# Maturing a Nanobody Against a Stress-Response A/B Barrel Protein

Target, a stress-response A/B barrel domain-containing protein from Rhodocyclales: MAARQDEGAAGDAVRARPGGQGARICGGRVIHHLVLFRLRPGVAREDARLARVLAQMDELPGRIGLIRGWEHGWNLVADAQAWDYGLHAQFGDRAALEAYFDHPAHLPVLAQWEEIAELAFCDFEE

Starting binder, a nanobody, with residues numbered sequentially along the chain: QVQLQESGGGLVQPGGSLRLSCAASGTTEIIYILGWYRQAPGKERELVASISKGGNTYYAESVEGRFTISRDNVKNTLYLQMNSLKPEDTAMYYCRDILRQSWGQGTQVTVSS

This is the structural model for those sequences.
Amino acid sequence: MAARQDEGAAGDAVRARPGGQGARICGGRVIHHLVLFRLRPGVAREDARLARVLAQMDELPGRIGLIRGWEHGWNLVADAQAWDYGLHAQFGDRAALEAYFDHPAHLPVLAQWEEIAELAFCDFEE
Amino acid sequence: QVQLQESGGGLVQPGGSLRLSCAASGTTEIIYILGWYRQAPGKERELVASISKGGNTYYAESVEGRFTISRDNVKNTLYLQMNSLKPEDTAMYYCRDILRQSWGQGTQVTVSS
């Protein structure tokens, strides 16, 4: 099948959802963990520390079974108030989020990010 | 509002030891990740060590093997045992609630002959 058909066909593709990944998981609400990163002065996108921490971030879902959603990427829109990088993680409930904070694989990744970036956090349930 | 109060800083000779304490108050919510940071004159603040509620730790390479972070969840207190101190460890040391991004006022550590 060479042609792409974006007609909302239920059998072939998942429809895009308003506001991104807002669909509920069966059986309850989802915890959304948002993190923004602003690179410290002098940290270039080619910095080896940045490459290392991004690779470790990609590995976290395989090491931490509590993670139900994991998306991250660079800021697309230039603005004086815009941060450089963002993470959106999802957890089944608050207990899972708290266990994620305590997980041995999480703390080193957080520490490596803090070396090269300022962080901001927002956690909410929906 | 969490309040963080550091103590235990002072003047010590190279090779000596100090134990820093940080008392946390003003919240009934769990403090999930606590850390020690330091700032030497003319330098940026850096993470020294951090510890999760469950006791998992992280150490900066420059202090690993010499410093030990611990916490007492009942007393809501964070500790840093600093051994084999070097002049390069001279800095203002700050306690931090990392996820809430709250800071203590700092305690000075000076390592000098």

Every structure and every verdict on binding below was computed, not measured.

## CDR2 at Asp102

The first mutant carried Gly54His. Gly54 sat in CDR2, the binder's second binding loop, where its backbone hydrogen-bonded to the target's Asp102. Benchmarked against the starting design, the first template, the Gly54His variant was predicted to rank far lower for binding. The new histidine could not be placed with confidence, so its contacts are unknown. A plausible reason is size: glycine has no side chain, and imidazole is bulky. The template stayed as it was.

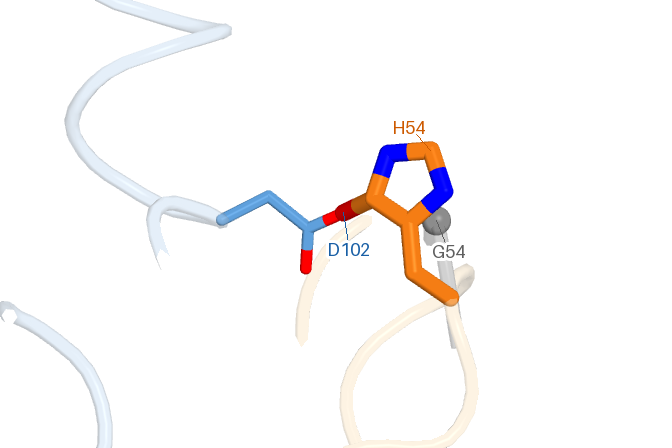
Gly54His in close-up, with the old side chain in gray, the new one in orange and the target's Asp102 in blue. Each close-up shows one of several predicted models, with close polar atoms joined by dashes; the text counts only contacts that most of the models share.

## CDR1 beside Glu98 and Phe101

The next mutant carried Tyr32Leu. Tyr32, in CDR1, hydrogen-bonded to the target's Glu98 and packed against Glu98 and Phe101. With Tyr32Leu, the binder was predicted to bind the target more tightly. Leu32 gave up the hydrogen bond but kept the packing on both residues, while the binder's Tyr37 now packed against Glu114. Perhaps a purely nonpolar side chain simply suits the neighborhood of Phe101. Tyr32Leu was carried forward into the template.

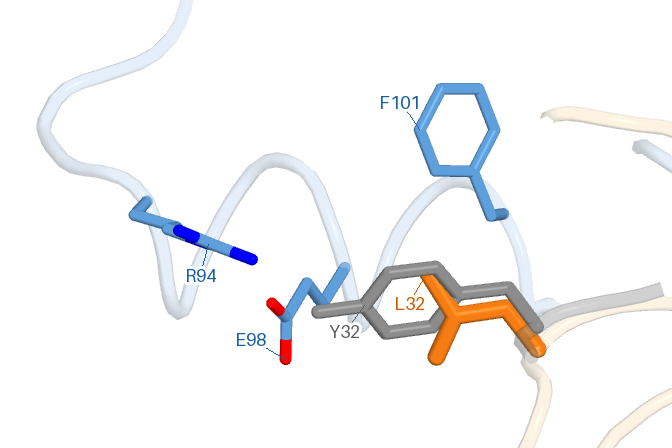
Tyr32Leu beside the target's Arg94, Glu98 and Phe101.

Two swaps came together in the following mutant: Leu32Gly in CDR1 and Leu99Thr in CDR3, the third binding loop. Leu32 packed on the target's Glu98 and Phe101, and Leu99 also packed on Phe101. In silico, Leu32Gly with Leu99Thr should greatly lower affinity for the target. Neither new residue had a reliable position. Both swaps removed nonpolar surface from around Phe101, which may be the cause, but the pair cannot show which one mattered more. The template was unchanged.

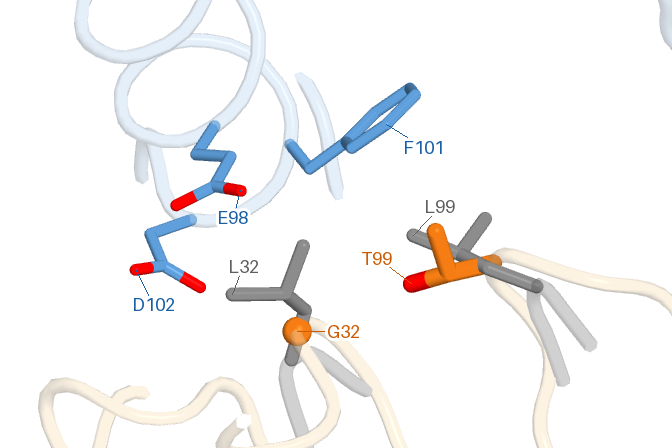
Leu32Gly and Leu99Thr near the target's Glu98, Phe101 and Asp102.

## CDR2 between Asp102 and the Leu107 helix

Attention moved to Ser52Gly. Ser52, in CDR2, hydrogen-bonded to the target's Asp102 and packed against it. Benchmarked against the template, the Ser52Gly variant was predicted to rank lower for binding. Gly52 made only marginal contact with Asp102 and Leu107. Elsewhere, the salt bridge from the binder's Glu29 to the target's Arg94 disappeared, as did Tyr37's packing on Glu114. Glycine has no side chain with which to hold Asp102, a likely part of the loss. The swap was dropped.

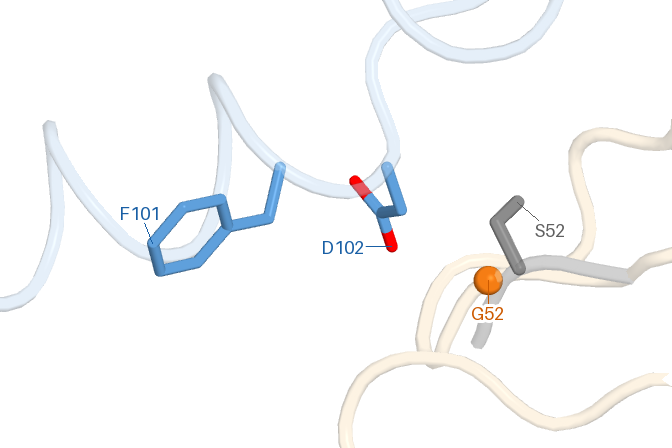
Ser52Gly near the target's Phe101 and Asp102.

Another double mutant paired Ile33Thr in CDR1 with Ile51Tyr in CDR2. Ile33 packed on the target's Leu107, whereas Ile51 made only slight contact with it. With Ile33Thr and Ile51Tyr, the binder was predicted to bind the target much less tightly. Neither replacement could be positioned confidently. Threonine is more polar than isoleucine and tyrosine is larger, so either might have disturbed this nonpolar area; the data do not separate them. The template held.

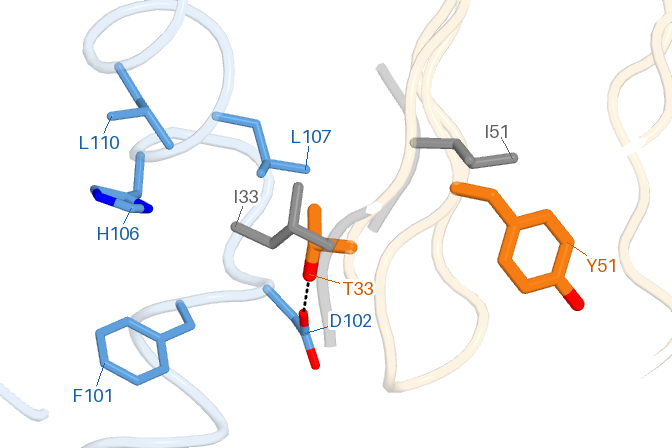
Ile33Thr and Ile51Tyr near the target's Phe101, Asp102, His106, Leu107 and Leu110.

Tyr58Trp came next. In the template, Tyr58 of CDR2 packed on the target's Pro108 and Ala111. In silico, Tyr58Trp should leave affinity for the target about the same. Trp58 packed on those two residues and on Leu107, and the binder's Ile33 picked up Leu110, but Tyr37 lost its packing on Glu114. Both side chains are large and aromatic, which probably explains why the exchange was nearly neutral. With no clear gain, tyrosine remained in the template.

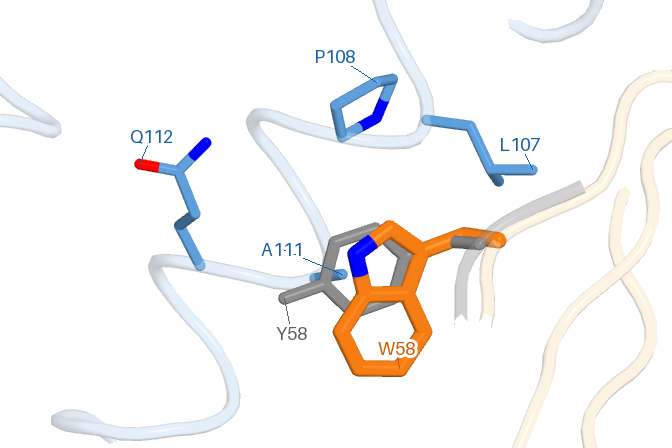
Tyr58Trp against the target's Leu107, Pro108, Ala111 and Gln112.

The next swap was Asn56Leu, also in CDR2. The Asn56 side chain hydrogen-bonded to the backbone of the target's Asp102 and packed on Pro104. Benchmarked against the template, the Asn56Leu variant was predicted to rank lower for binding. Leu56 packed more widely, on Asp102, His103 and Pro104, yet Tyr37 again lost Glu114. Leucine's side chain cannot hydrogen-bond, and the added packing apparently did not make up for that. Asn56 was retained.

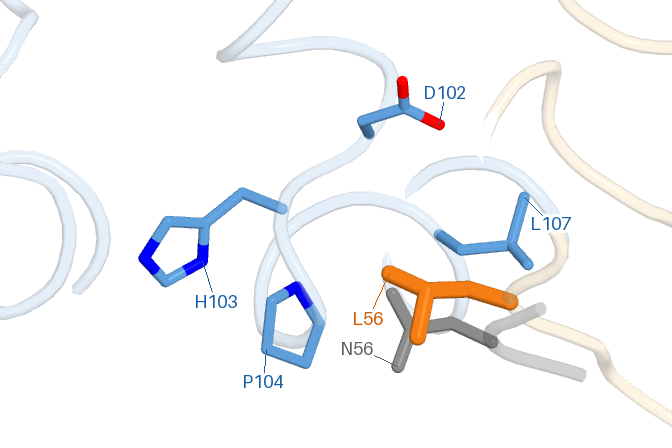
Asn56Leu beside the target's Asp102, His103, Pro104 and Leu107.

Lys53Ile followed. Lys53, in the same loop, made only a glancing contact with the target's Asp102 in this template. With Lys53Ile, the binder was predicted to bind the target much less tightly. The isoleucine had no dependable placement, and so slight a starting contact does not explain so large a drop. Lysine stayed.

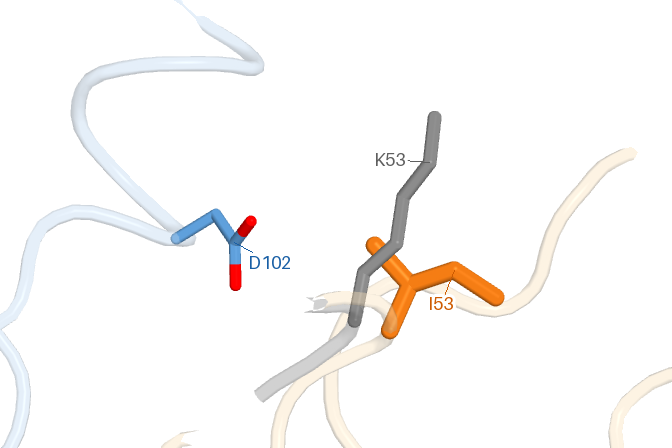
Lys53Ile near the target's Asp102.

## CDR3 at Phe101 and Glu114

Leu99Tyr returned to CDR3, where Leu99 packed on the target's Phe101. In silico, Leu99Tyr should raise affinity for the target. Tyr99 kept Phe101, added packing on Phe121 and formed a hydrogen bond to Asp123; Tyr37's packing on Glu114 was lost. Tyrosine probably suits this spot because it offers an aromatic ring to the phenylalanines and a polar group to the aspartate. The swap joined Tyr32Leu in the template.

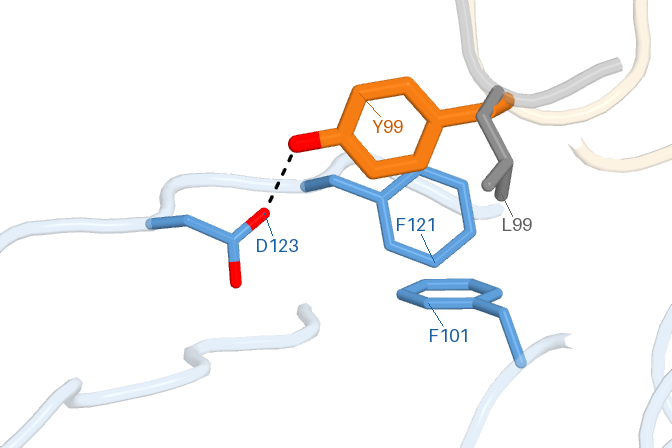
Leu99Tyr beside the target's Phe101, Phe121 and Asp123.

The next mutant combined two CDR3 swaps, Arg96Phe and Tyr99Arg. Arg96 formed a salt bridge with the target's Glu114, while Tyr99 made the contacts just described. Benchmarked against the template, the Arg96Phe and Tyr99Arg variant was predicted to rank far lower for binding. Arg99 still packed on both phenylalanines and gained a salt bridge with Asp123, but Phe96 hardly met Glu114. The Gln101 side chain also lost its hydrogen bond to the backbone of Leu119, although Ile33 and Ile98 both gained packing on Leu110. Losing the charge pair with Glu114 is a reasonable suspect, but the two swaps were never separated. Neither was kept.

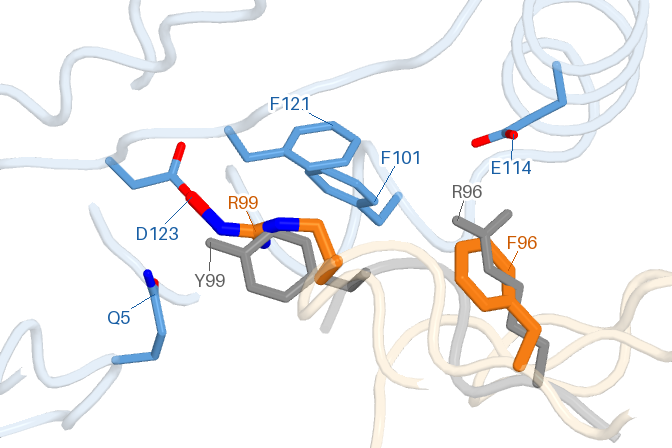
Arg96Phe and Tyr99Arg near the target's Gln5, Phe101, Glu114, Phe121 and Asp123.

## Lys53 and Tyr58 in CDR2

In the updated template, Lys53 formed a salt bridge with the target's Glu98, and Lys53Gln tested it. With Lys53Gln, the binder was predicted to bind the target about as tightly. The Gln53 side chain hydrogen-bonded to the backbone of Glu98 and packed on Asp102. These polar contacts may have offset the lost charge pair. The template kept lysine.

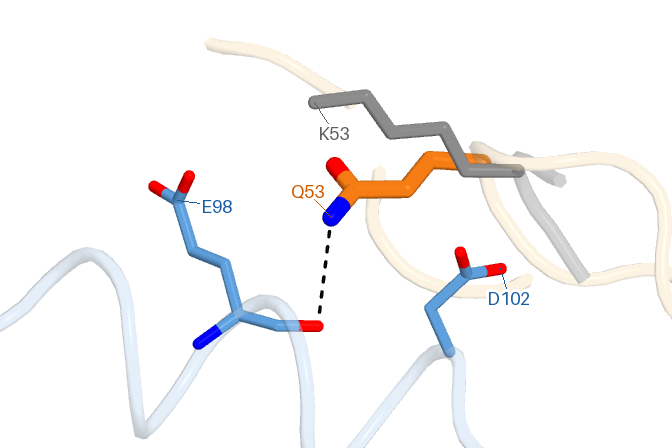
Lys53Gln near the target's Glu98 and Asp102.

Ser50Tyr and Tyr58Pro were then tried together. Ser50, in CDR2, made slight contact with the target's Leu107; Tyr58 packed on Pro108 and Ala111. In silico, Ser50Tyr with Tyr58Pro should lower affinity for the target. Tyr50 reached Leu110 and Ala111, and Ile98 gained Leu110, but Pro58 packed only on Leu107. Leu47 lost Ala111, and Asn56 lost Pro104. Proline's smaller side chain may have cost useful packing, though the pairing leaves that unproven. Both swaps were set aside.

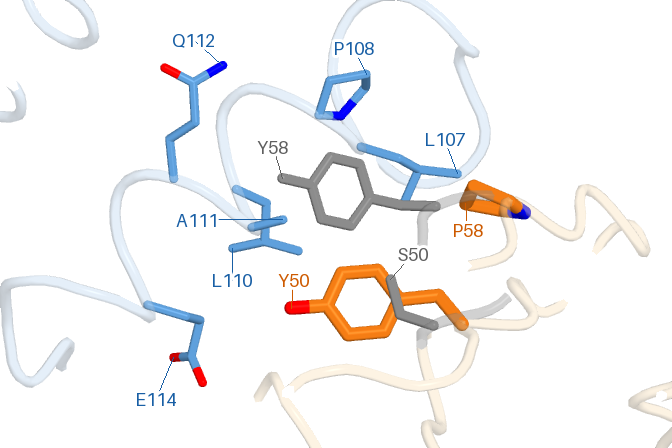
Ser50Tyr and Tyr58Pro near the target's Leu107, Pro108, Leu110, Ala111, Gln112 and Glu114.

A further pair joined Tyr58Thr to Gln101Tyr in CDR3. Tyr58 had the same packing as before, and the Gln101 side chain hydrogen-bonded to the backbone of the target's Leu119. Benchmarked against the template, the Tyr58Thr and Gln101Tyr variant was predicted to rank lower for binding. Thr58 packed on Leu107 and Ala111, Tyr101 made only faint contact with Leu119, and Ile33 gained Leu110. The smaller residue at 58 and the lost hydrogen bond at 101 could each have contributed. The template did not change.

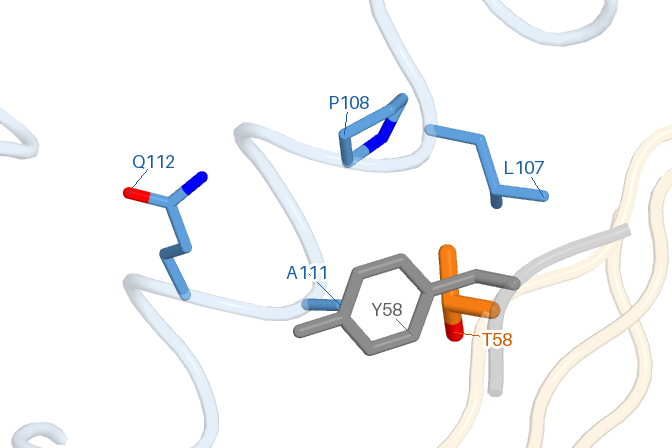
Tyr58Thr near the target's Leu107, Pro108, Ala111 and Gln112.

## CDR3 and CDR2 side by side

Tyr99Phe was a narrow test: it removed only the hydroxyl group from Tyr99, which packed on the target's Phe101 and Phe121 and hydrogen-bonded to Asp123. With Tyr99Phe, the binder was predicted to bind the target much less tightly. Phe99 kept the packing on both phenylalanines but lost the hydrogen bond, the likeliest reason for the fall. Tyrosine stayed.

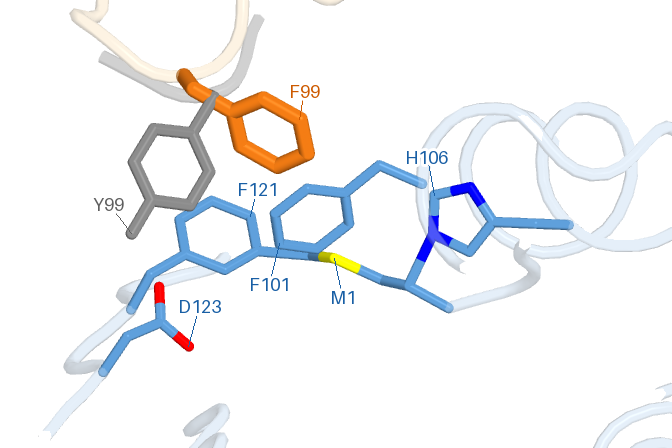
Tyr99Phe beside the target's Met1, Phe101, His106, Phe121 and Asp123.

Lys53Val came back to the salt bridge with the target's Glu98. In silico, Lys53Val should leave affinity for the target about the same. Val53 packed on Asp102 instead. As with glutamine, the charge seemed dispensable here, so charge loss alone is a poor explanation for the earlier isoleucine result. Lysine was kept.

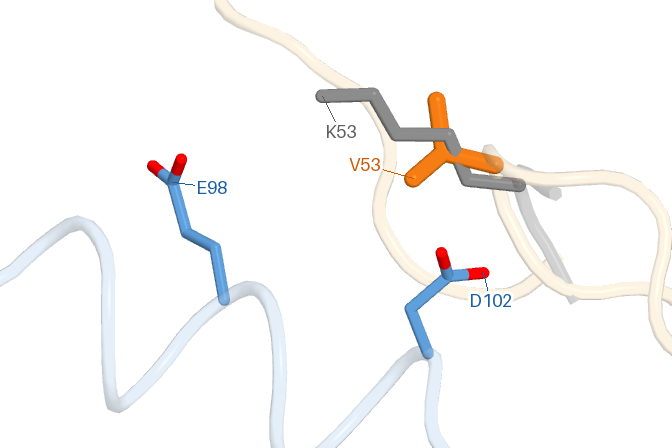
Lys53Val near the target's Glu98 and Asp102.

The next mutant carried Glu29Ser in CDR1 and Tyr99Met in CDR3. Glu29 formed a salt bridge with the target's Arg94, and Tyr99 had its packing and its hydrogen bond to Asp123. Benchmarked against the template, the Glu29Ser and Tyr99Met variant was predicted to rank far lower for binding. Ser29 had no stable partner on the target; Met99 still packed on Phe101 and Phe121 but lost Asp123. Two polar links vanished at once, a likely cause that cannot be divided between the swaps. The template stood.

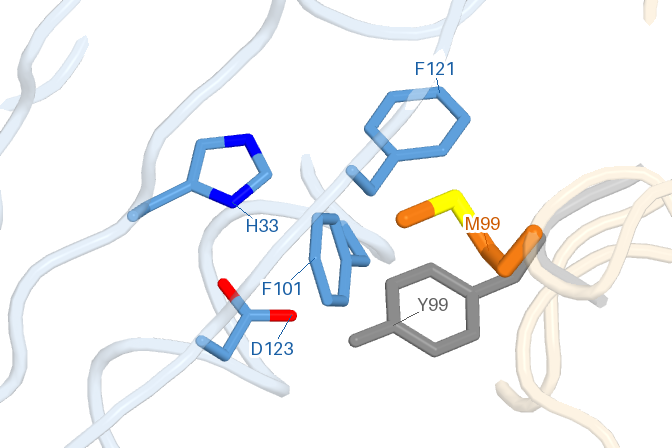
Tyr99Met near the target's His33, Phe101, Phe121 and Asp123.

Ser50Leu and Gly54Ser, both in CDR2, formed the next pair. Ser50 grazed the target's Leu107, and Gly54 offered its backbone hydrogen bond to Asp102. With Ser50Leu and Gly54Ser, the binder was predicted to bind the target more tightly. Leu50 packed on Leu107, Leu110 and Ala111. Ser54 preserved the backbone bond and added another hydrogen bond to Asp102. Ile33 gained Leu110 and Ile98 gained Phe121, while Lys53 lost its salt bridge with Glu98. Nonpolar packing at 50 and polar contact at 54 both fit the improvement, but neither was isolated. Both swaps entered the template.

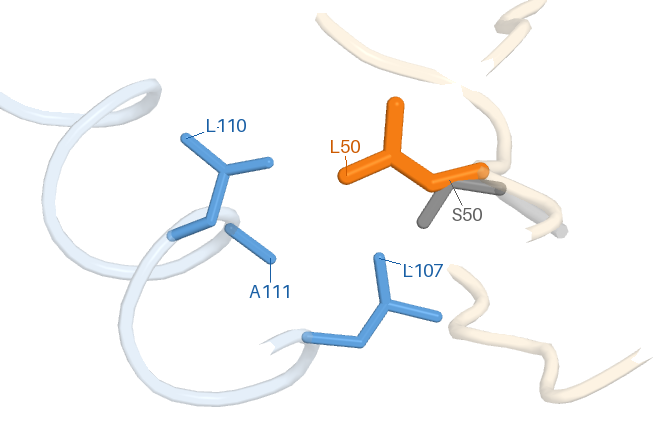
Ser50Leu against the target's Leu107, Leu110 and Ala111.

Leu50Asp then challenged the newly placed leucine and its packing on the target's Leu107, Leu110 and Ala111. In silico, Leu50Asp should greatly lower affinity for the target. The aspartate's position was too uncertain to read contacts from, but a negative charge is a poor match for such nonpolar neighbors. Leu50 remained.

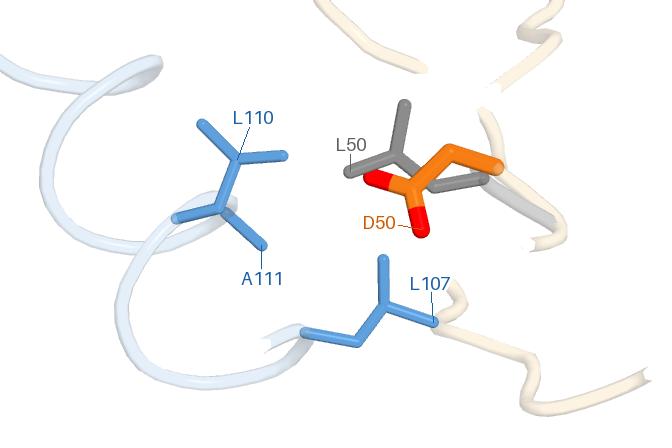
Leu50Asp, laid onto the earlier design's pose, near the target's Leu107, Leu110 and Ala111.

The overall best design therefore carried Tyr32Leu, Ser50Leu, Gly54Ser and Leu99Tyr, and was predicted to bind far better than the starting nanobody.

Final design: QVQLQESGGGLVQPGGSLRLSCAASGTTEIILILGWYRQAPGKERELVALISKSGNTYYAESVEGRFTISRDNVKNTLYLQMNSLKPEDTAMYYCRDIYRQSWGQGTQVTVSS

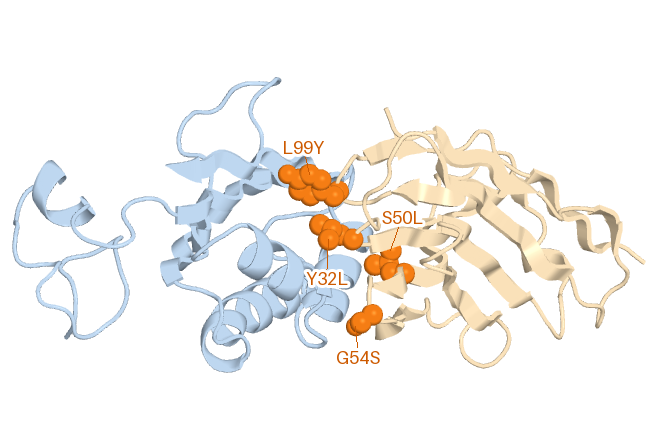
The whole final complex, with the target in pale blue, the binder in pale orange and the side chains that differ from the start as orange spheres.

## What this target wants from a binder

The predictions favor a nonpolar patch ringed by polar anchors. At binder position 99, they favor tyrosine, which joins aromatic packing on Phe101 and Phe121 to a hydrogen bond with Asp123; phenylalanine alone fell far short. At 32, leucine beat tyrosine. At 50, leucine suits Leu107, Leu110 and Ala111, though it arrived with Gly54Ser, and a negative charge there is best avoided.

Around Asp102, the predictions favor keeping Ser52 and Asn56 for their hydrogen bonds and a small residue at 54: serine was accepted alongside Leu50, while histidine was not. Position 58 appears to want a large aromatic, either tyrosine or tryptophan; its smaller replacements did worse, but only in pairs. Position 53 is forgiving of glutamine and valine, yet not of isoleucine, for reasons the contacts leave open.

Glu29, Ile33, Arg96 and Gln101 are sensible to keep for their contacts with Arg94, the Leu107 and Leu110 patch, Glu114 and Leu119. That advice is more tentative, because each was changed only alongside another residue.